Predicted Effects of Sequence Edits in a Minibinder against a Parcubacteria Carbonic Anhydrase

The target is a carbonic anhydrase from the Parcubacteria group; the sequence shown may be one domain of it.

Target: MDFRFEPGLFHFLNTKHILGDADIVGWAGAGKAFLDTDSQAFALKQLELSHKLHNSCEVHIIQHRDCGGYGGSKQFESPQDEVRFHTDQITKIKSLISEKLPDVAFKVTGYFADFTENGDVVINPI

Starting minibinder: GFNFSSSMSFEEKVETKYELFELIREARERGDPERAQEYIRMARELFKEIQRSGNSNGSKVIILSFDLV

Backbone model:
Amino acid sequence: MDFRFEPGLFHFLNTKHILGDADIVGWAGAGKAFLDTDSQAFALKQLELSHKLHNSCEVHIIQHRDCGGYGGSKQFESPQDEVRFHTDQITKIKSLISEKLPDVAFKVTGYFADFTENGDVVINPI
Amino acid sequence: GFNFSSSMSFEEKVETKYELFELIREARERGDPERAQEYIRMARELFKEIQRSGNSNGSKVIILSFDLV
Repeated sequence: MDFRFEPGLFHFLNTKHILGDADIVGWAGAGKAFLDTDSQAFALKQLELSHKLHNSCEVHIIQHRDCGGYGGSKQFESPQDEVRFHTDQITKIKSLISEKLPDVAFKVTGYFADFTENGDVVINPI
Repeated sequence: GFNFSSSMSFEEKVETKYELFELIREARERGDPERAQEYIRMARELFKEIQRSGNSNGSKVIILSFDLV
């Protein structure tokens, strides 16, 4: 689906007043960059630079259903297993940021963007 | 066709993004997938412009999949 999440994601960002007050960074697999050896240093540096340049202290990580960076939903035995996996990823990322950037008290919030029965996008904290 | 300008205000860009979502929906309902795809390209470019227009007061970091940007 080329345009499955964009309207719901944009609305979410707008209603949280993020669009005008955030560094928005797009990576393959979203938060996955923090947990891969090849990208971890770069991902952490982006947080450090954002804090240094803009005094940012809030990190919002939006994982989503059927994410190509994780191989899509087919990698999981159930939709519940997929959500649990992304929740575990967020837990690991929170621990990593706290360990590697302890001088900044980042508030890290993870989210899972999913679809209702009607195909509408819902975005919930995890 | 619809024109996007980098001289638009932040609020005008946000309003245009919602308008593009409506245009995409309408084009798909009319069976015009080529026009819908063109509006999708415009919507994605506009998102990048909105990101570049971010203000300098207090900043948050949003990490998301690049195929959504």

All structures here are computed rather than measured, and so are the outcomes: each reported change in binding reflects how a structure prediction model rates that variant's interface.

The first mutant carries p.Lys17Phe, and the modeled complex suggests that this edit greatly loosens binding to the target relative to the baseline, the starting design. Binder Lys17 sits on helix 1 and rests against target Phe10. With Phe17, the model settles on no dependable placement, so there are no new contacts to read. The bulk of the aromatic ring may be the problem, though this is only an inference. The baseline is unchanged.

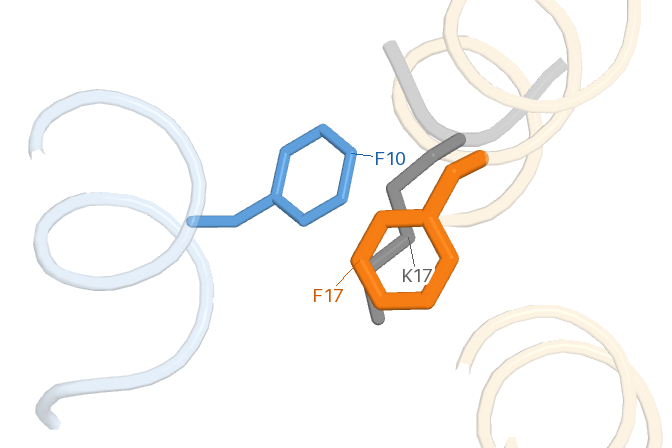
Close-up of p.Lys17Phe near target Phe10, with the old side chain in gray, the new one in orange and the target's residue in blue. The close-ups each come from a single predicted structure, whose polar contacts are dashed; some don't hold up in repeat predictions, and the text doesn't count them.

The next mutant, p.Phe21Tyr, is tested on the same baseline, and its predicted affinity for the target is maintained. Binder Phe21, also on helix 1, lies against target Phe3, Glu6, Pro7 and Phe10, and Tyr21 touches the same residues. Tyrosine keeps the aromatic ring, which probably explains why its added hydroxyl makes little difference. The edit is not carried forward.

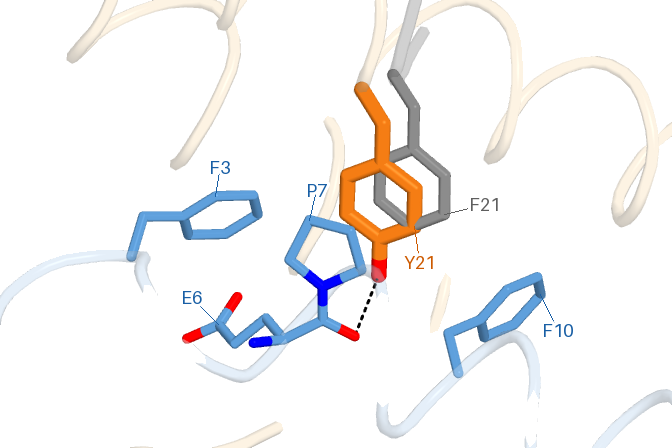
Close-up of p.Phe21Tyr with target Phe3, Glu6, Pro7 and Phe10.

Against the baseline, the double mutant p.Ile50His/p.Ser59Arg likely loses on predicted binding, and by a large margin. Binder Ile50, on helix 2, packs against target Phe10 and Leu19. Binder Ser59, in a loop, makes only slight contact with target Asp21, His54, Ser56 and Cys57. The model gives no reliable pose for the variant. Putting a polar histidine among nonpolar neighbors may contribute, but the two edits cannot be separated here. The baseline stands.

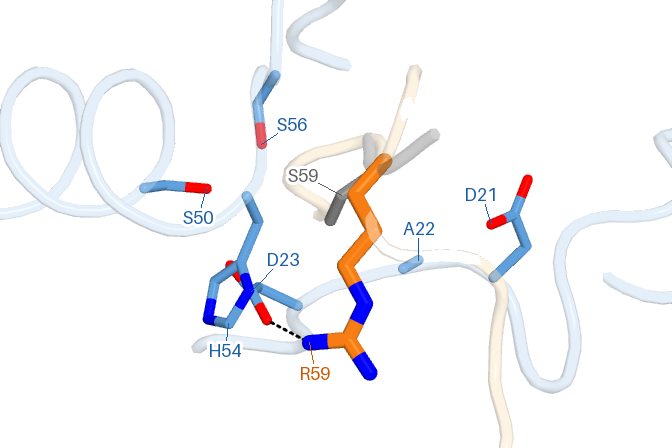
Close-up of p.Ser59Arg with target Asp21, Ala22, Asp23, Ser50, His54 and Ser56.

In the p.Phe21Met mutant, the modeled complex suggests much looser binding to the target than in the baseline. The edit replaces the helix 1 side chain that lies against target Phe3, Glu6, Pro7 and Phe10, and no trustworthy pose results. Methionine is nonpolar but has no ring. Since tyrosine is tolerated at this position, the aromatic ring itself seems to matter. The baseline is retained.

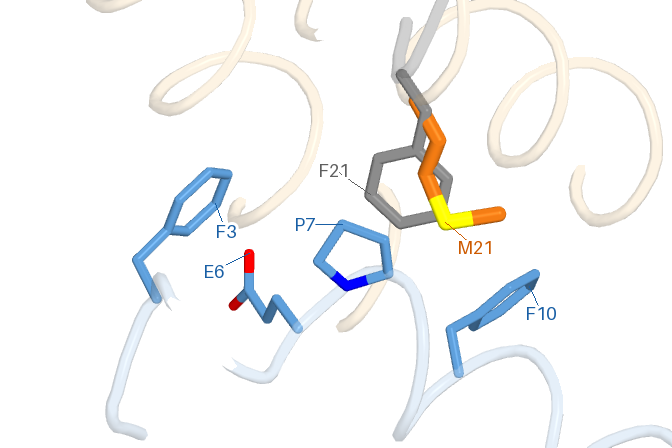
Close-up of p.Phe21Met with target Phe3, Glu6, Pro7 and Phe10.

The p.Leu64Thr mutant shows an increased predicted affinity for the target. Binder Leu64, on strand 1, packs against target Leu9 and Ile24, and its backbone hydrogen-bonds with the backbones of target Val25 and Trp27. Thr64 keeps the backbone pairing and the contact with Leu9 but gives up Ile24. Elsewhere, binder Ile62 gains target Leu13, while binder Phe66 loses Gly26. A smaller side chain may simply fit better here. This edit joins the baseline.

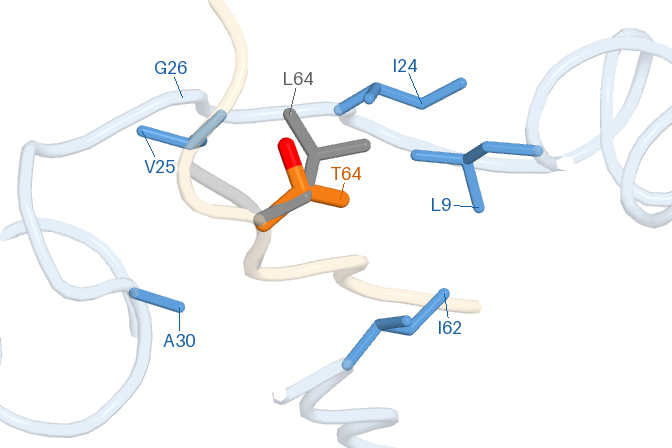
Close-up of p.Leu64Thr with target Leu9, Ile24, Val25, Gly26, Ala30 and Ile62.

Against the new baseline, p.Phe47Tyr/p.Gly54Ala likely loses heavily on predicted binding. Both positions are on helix 2. Binder Phe47 packs against target Phe10 and Ile24, whereas Tyr47 keeps only Phe10. Binder Gly54 grazes target Leu19, Gly20 and Asp21, and Ala54 grazes Leu19 alone. The tyrosine hydroxyl may be unwelcome in nonpolar surroundings, but the contact changes look too small to account for so large a loss, and neither edit can be blamed alone. The baseline does not change.

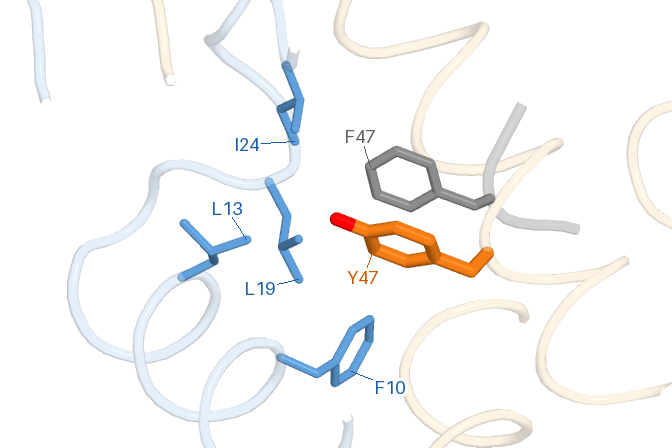
Close-up of p.Phe47Tyr with target Phe10, Leu13, Leu19 and Ile24.

For p.Thr64Met, the modeled complex suggests looser binding to the target than in the baseline. Met64 exchanges the contact with target Leu9 for one with Ile24, while the strand's backbone hydrogen bonds to Val25 and Trp27 persist. Leucine, the earlier residue here, also rates below threonine, so a large nonpolar side chain appears to be a poor choice at this position. Thr64 stays.

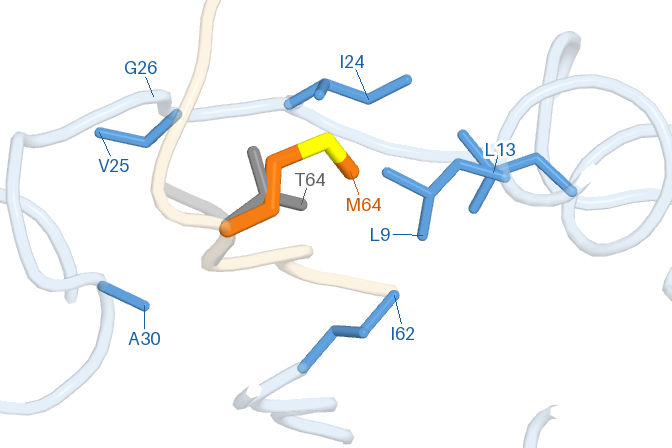
Close-up of p.Thr64Met with target Leu9, Leu13, Ile24, Val25, Gly26, Ala30 and Ile62.

The p.Asn55Arg/p.Gly58Ala/p.Ser65Asp variant has an increased predicted affinity for the target. On helix 2, the Asn55 side chain hydrogen-bonds to the backbone of target Ala22 and packs on it; Arg55 makes no lasting contact. In the loop, Gly58 has only slight contacts, whereas Ala58 packs against target Ala22, Asp23 and His54. On strand 1, Ser65 hydrogen-bonds to target His64. Asp65 keeps that bond, packs on His64 and also hydrogen-bonds to the backbone of Gly29. The side chain of binder Arg28 gains a hydrogen bond to the backbone of target Asp2. The acidic group of Asp65 may suit His64, but the edits' shares remain unknown. All three edits are carried forward.

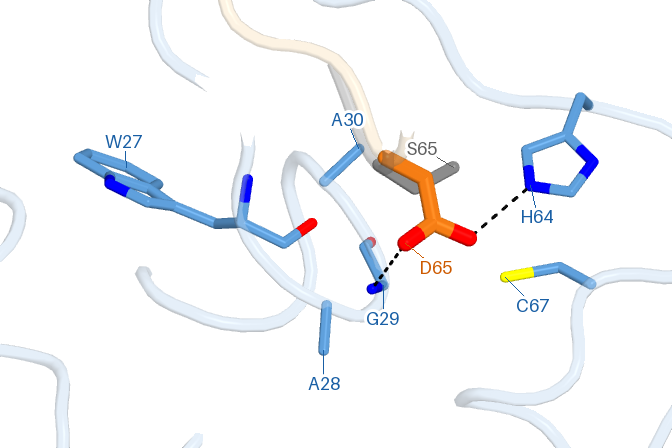
Close-up of p.Ser65Asp with target Trp27, Ala28, Gly29, Ala30, His64 and Cys67.

Against this baseline, p.Ile62Val likely wins on predicted binding. Binder Ile62, on strand 1, packs against target Leu13, Ile18, Ala22, Ile24, His60 and Ile62. Val62 keeps only Leu13 and Ile24, along with the backbone hydrogen bonds to Asp23 and Val25. Binder Ser59 gains a backbone hydrogen bond with target Cys57, and Ala58 loses His54. The smaller valine may fit more easily, though the contacts do not clearly explain the gain. Val62 enters the baseline.

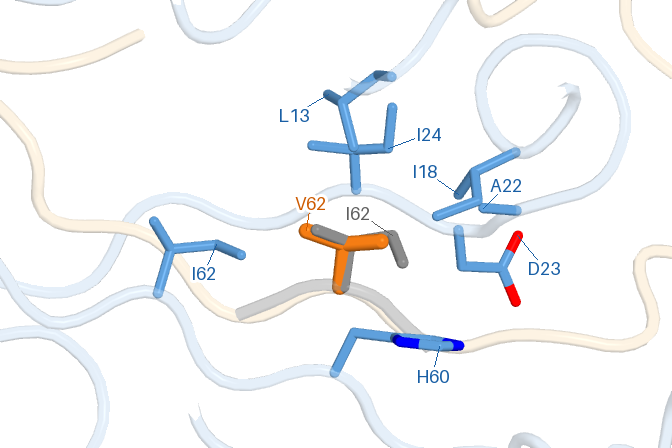
Close-up of p.Ile62Val with target Leu13, Ile18, Ala22, Asp23, Ile24, His60 and Ile62.

With p.Arg44Leu/p.Gly54Tyr/p.Ala58Tyr, the modeled complex suggests looser binding to the target. On helix 2, Arg44 packs on target Met1, and Leu44 adds Phe3 and Glu6. Tyr54 gains Leu19, Gly20 and Ala22. Loop residue Tyr58 reaches Asp21, Ala22, Asp23, His54 and Ser56, where Ala58 touches only Ala22. Binder Thr64, however, loses its packing on target Leu9 and Ile62. Removing a positive charge near Glu6 may cost something, but the wider contacts do not explain the result, and the edits are not separable. The baseline is kept.

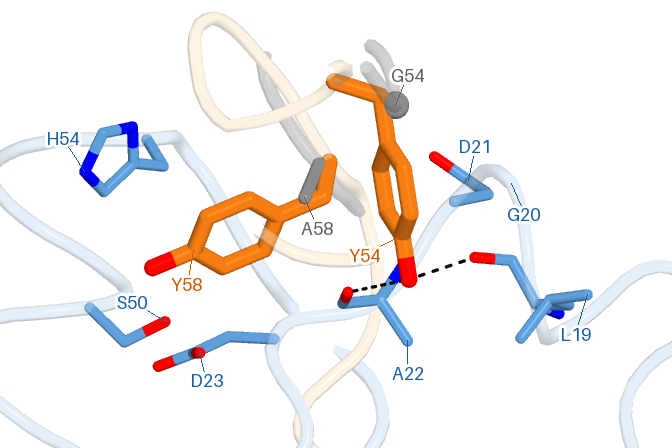
Close-up of p.Ala58Tyr and p.Gly54Tyr with target Leu19, Gly20, Asp21, Ala22, Asp23, Ser50 and His54.

The p.Lys17Leu/p.Asp67Lys variant's predicted affinity for the target increases. Leu17 packs against target Phe10, as Lys17 does. Loop residue Asp67 has no stable contact, while Lys67 lightly touches target Glu6. Elsewhere, binder Arg28 gains Met1, Ala43 gains Phe3, and Arg44 forms a salt bridge with Asp2; binder Phe47 loses Ile24. Nonpolar leucine plausibly suits Phe10, and lysine's charge suits Glu6, but this pair alone cannot divide the credit. Both edits are carried forward.

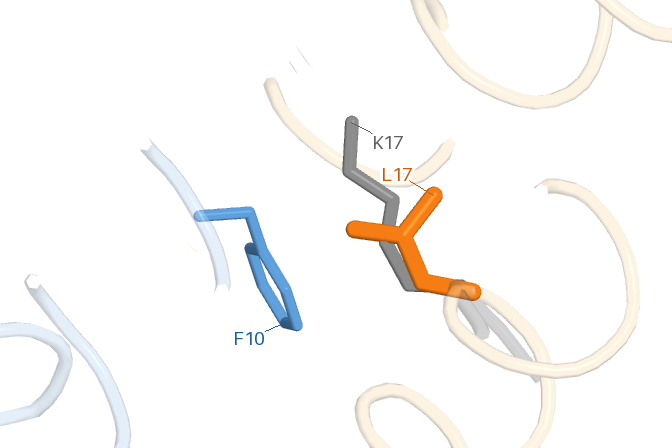
Close-up of p.Lys17Leu near target Phe10.

Against the updated baseline, p.Leu17Lys likely loses on predicted binding. It restores lysine at position 17 while leaving Lys67 in place. Either side chain packs on target Phe10, but with Lys17 binder Arg28 loses its contacts with target Met1 and Asp2, and Ala43 loses Phe3. This isolates a preference for leucine over lysine, probably because a nonpolar side chain better matches Phe10. Leu17 remains.

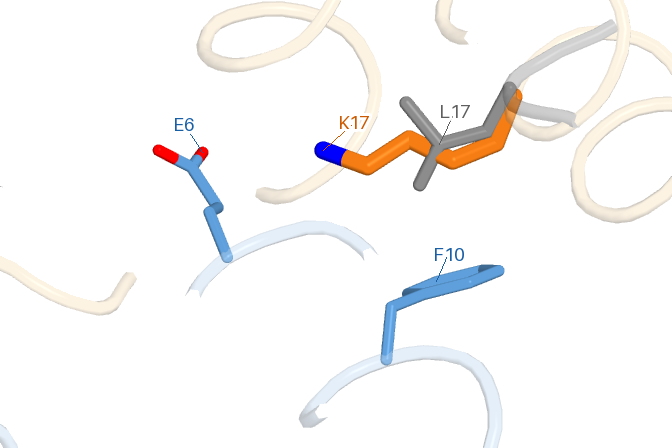
Close-up of p.Leu17Lys with target Glu6 and Phe10.

For p.Ser56Glu/p.Leu68Phe/p.Val69Gln, all in loops, the modeled complex suggests looser binding to the target. Ser56 has no steady contact, and Glu56 only brushes target His54. Leu68 packs against Phe5, Glu6, Leu9 and His64, but Phe68 keeps only Glu6 and Leu9. Val69 packs on Ile24, a contact that Gln69 lacks. The salt bridge between binder Arg44 and target Glu6 also disappears. Polar glutamine may be a poor substitute beside Ile24, though the edits' effects are mixed together. The baseline holds.

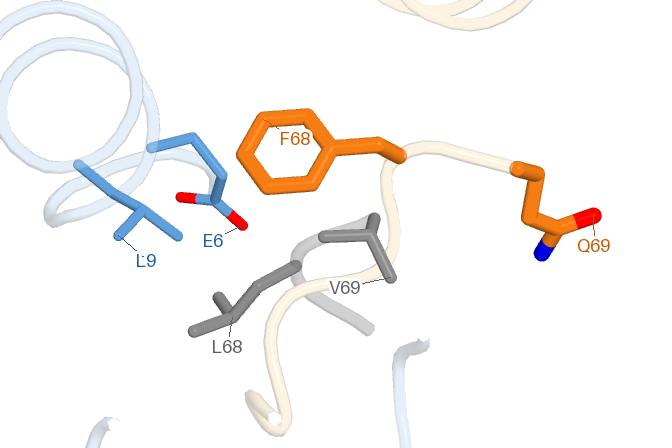
Close-up of p.Leu68Phe and p.Val69Gln with target Glu6 and Leu9, the old binder laid onto the new pose.

The p.Ser59Arg variant's predicted affinity for the target is maintained. In the baseline, loop residue Ser59 hydrogen-bonds to target Asp21 through both its backbone and its side chain. Arg59 keeps the backbone bonds and packs on Asp21 instead of using the side-chain bond. Attraction between opposite charges may offset that loss. The edit is not adopted.

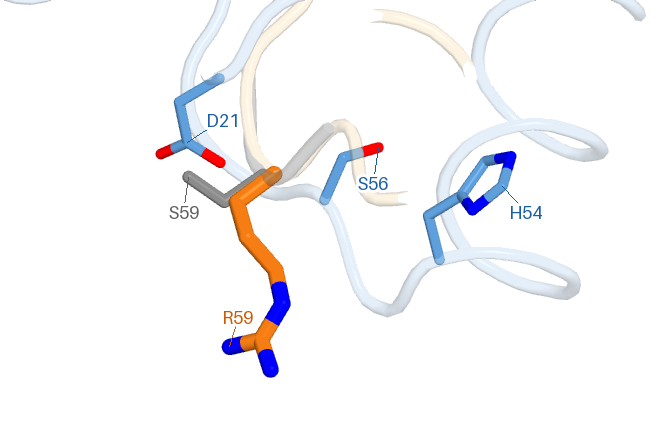
Close-up of p.Ser59Arg with target Asp21, His54 and Ser56.

Against the baseline, p.Val61Leu likely ties on predicted binding. Binder Val61, on strand 1, packs on target Leu47; Leu61 packs on Asp23 and Val25 instead. The backbone hydrogen bonds to Glu58 and His60 survive, and both side chains are nonpolar, which may be why the exchange is neutral. Val61 stays.

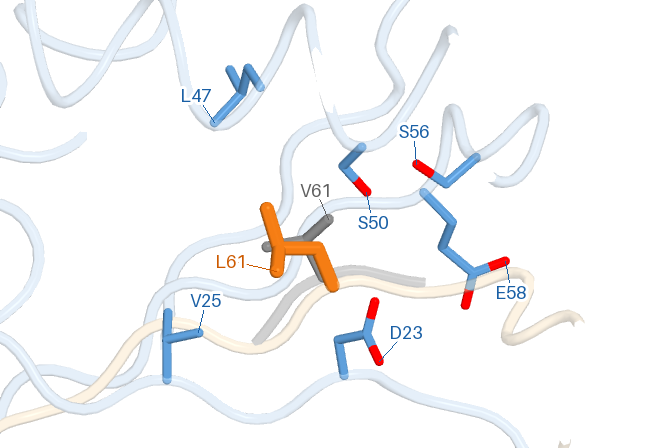
Close-up of p.Val61Leu with target Asp23, Val25, Leu47, Ser50, Ser56 and Glu58.

For p.Val14Phe/p.Ala58Glu, the modeled complex suggests much looser binding to the target. Val14, on helix 1, packs on target Phe10, and loop residue Ala58 packs on Ala22 and Asp23. The variant yields no dependable pose. Glutamate's negative charge near Asp23 may be unfavorable, but the larger side chain at position 14 could equally be responsible. The baseline remains.

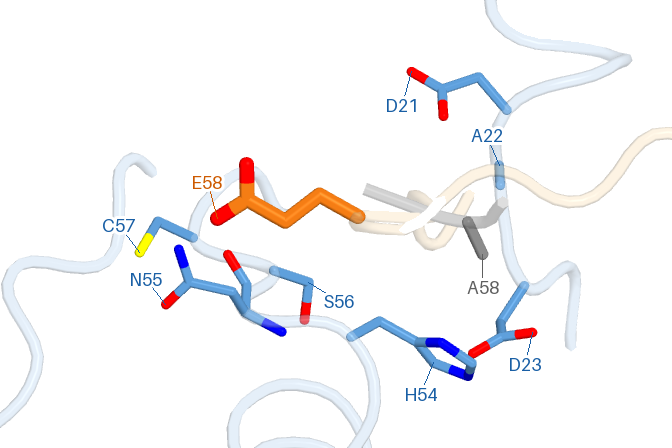
Close-up of p.Ala58Glu with target Asp21, Ala22, Asp23, His54, Asn55, Ser56 and Cys57, the variant laid onto the earlier design's pose.

The p.Phe21Tyr/p.Lys60Arg variant's predicted affinity for the target decreases. Tyr21 retains the contacts of Phe21 with target Phe3, Pro7 and Phe10. On strand 1, Lys60 forms a salt bridge with Asp21; Arg60 keeps it and adds another with Glu58. Farther away, binder Arg28 loses Met1 and Asp2, and Ala43 loses Phe3. The local contacts do not explain the decline, and the pair cannot be untangled. Neither edit is kept.

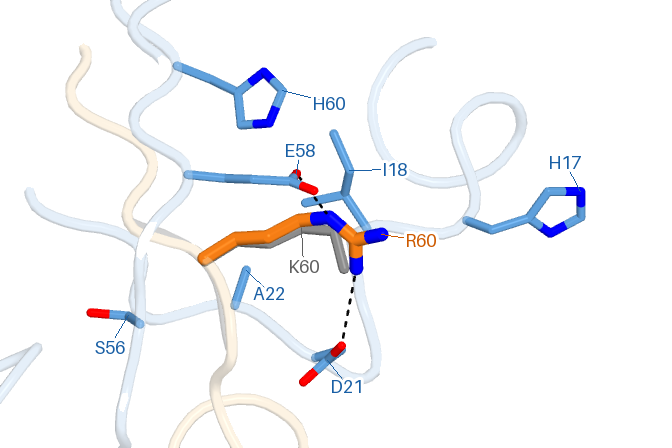
Close-up of p.Lys60Arg with target His17, Ile18, Asp21, Ala22, Ser56, Glu58 and His60.

The overall best design is therefore the baseline carrying p.Lys17Leu, p.Asn55Arg, p.Gly58Ala, p.Ile62Val, p.Leu64Thr, p.Ser65Asp and p.Asp67Lys. Its predicted binding is far better than that of the starting design.

Final minibinder: GFNFSSSMSFEEKVETLYELFELIREARERGDPERAQEYIRMARELFKEIQRSGRSNASKVVITDFKLV

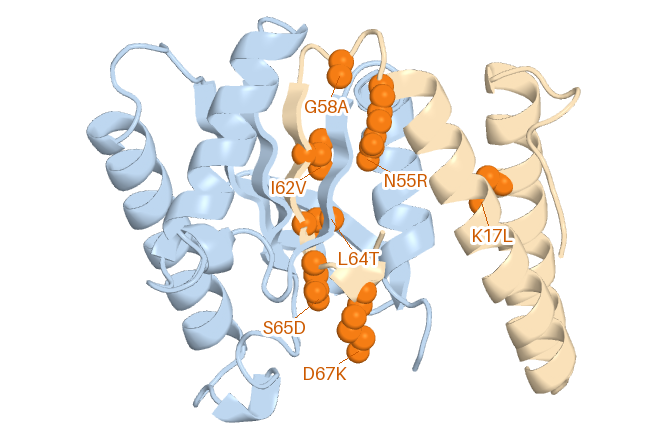
The whole final complex, with the target in pale blue, the binder in pale orange and the side chains that differ from the start as orange spheres.

Taken together, the predictions favor a binder that covers target Phe10 with nonpolar side chains from its helices. Position 17 favors leucine over lysine, and phenylalanine does badly there. Position 21 needs an aromatic ring: phenylalanine serves, tyrosine alone is neutral, and methionine fails. Val14, Phe47 and Ile50 also line this region, and variants altering them fare much worse, though always with a second edit present. On strand 1, the backbone pairing with target Asp23, Val25, Trp27, Glu58 and His60 runs through the favored designs. Compact side chains suit it at two positions: valine over isoleucine at 62, and threonine over leucine or methionine at 64. Position 61 accepts valine or leucine. Charge appears useful where it meets its opposite, as with Arg44 near target Asp2 and Glu6 and Lys60 near Asp21, while Asp65 pairs with His64. In the loops, position 59 tolerates serine or arginine, and small Ala58 belongs to the best design, whereas variants with tyrosine or glutamate there do worse in combination with other edits. The predictions advise against bulk at position 17, the loss of the ring at 21 and large side chains at 64. They also caution that added contacts alone do not ensure better predicted binding.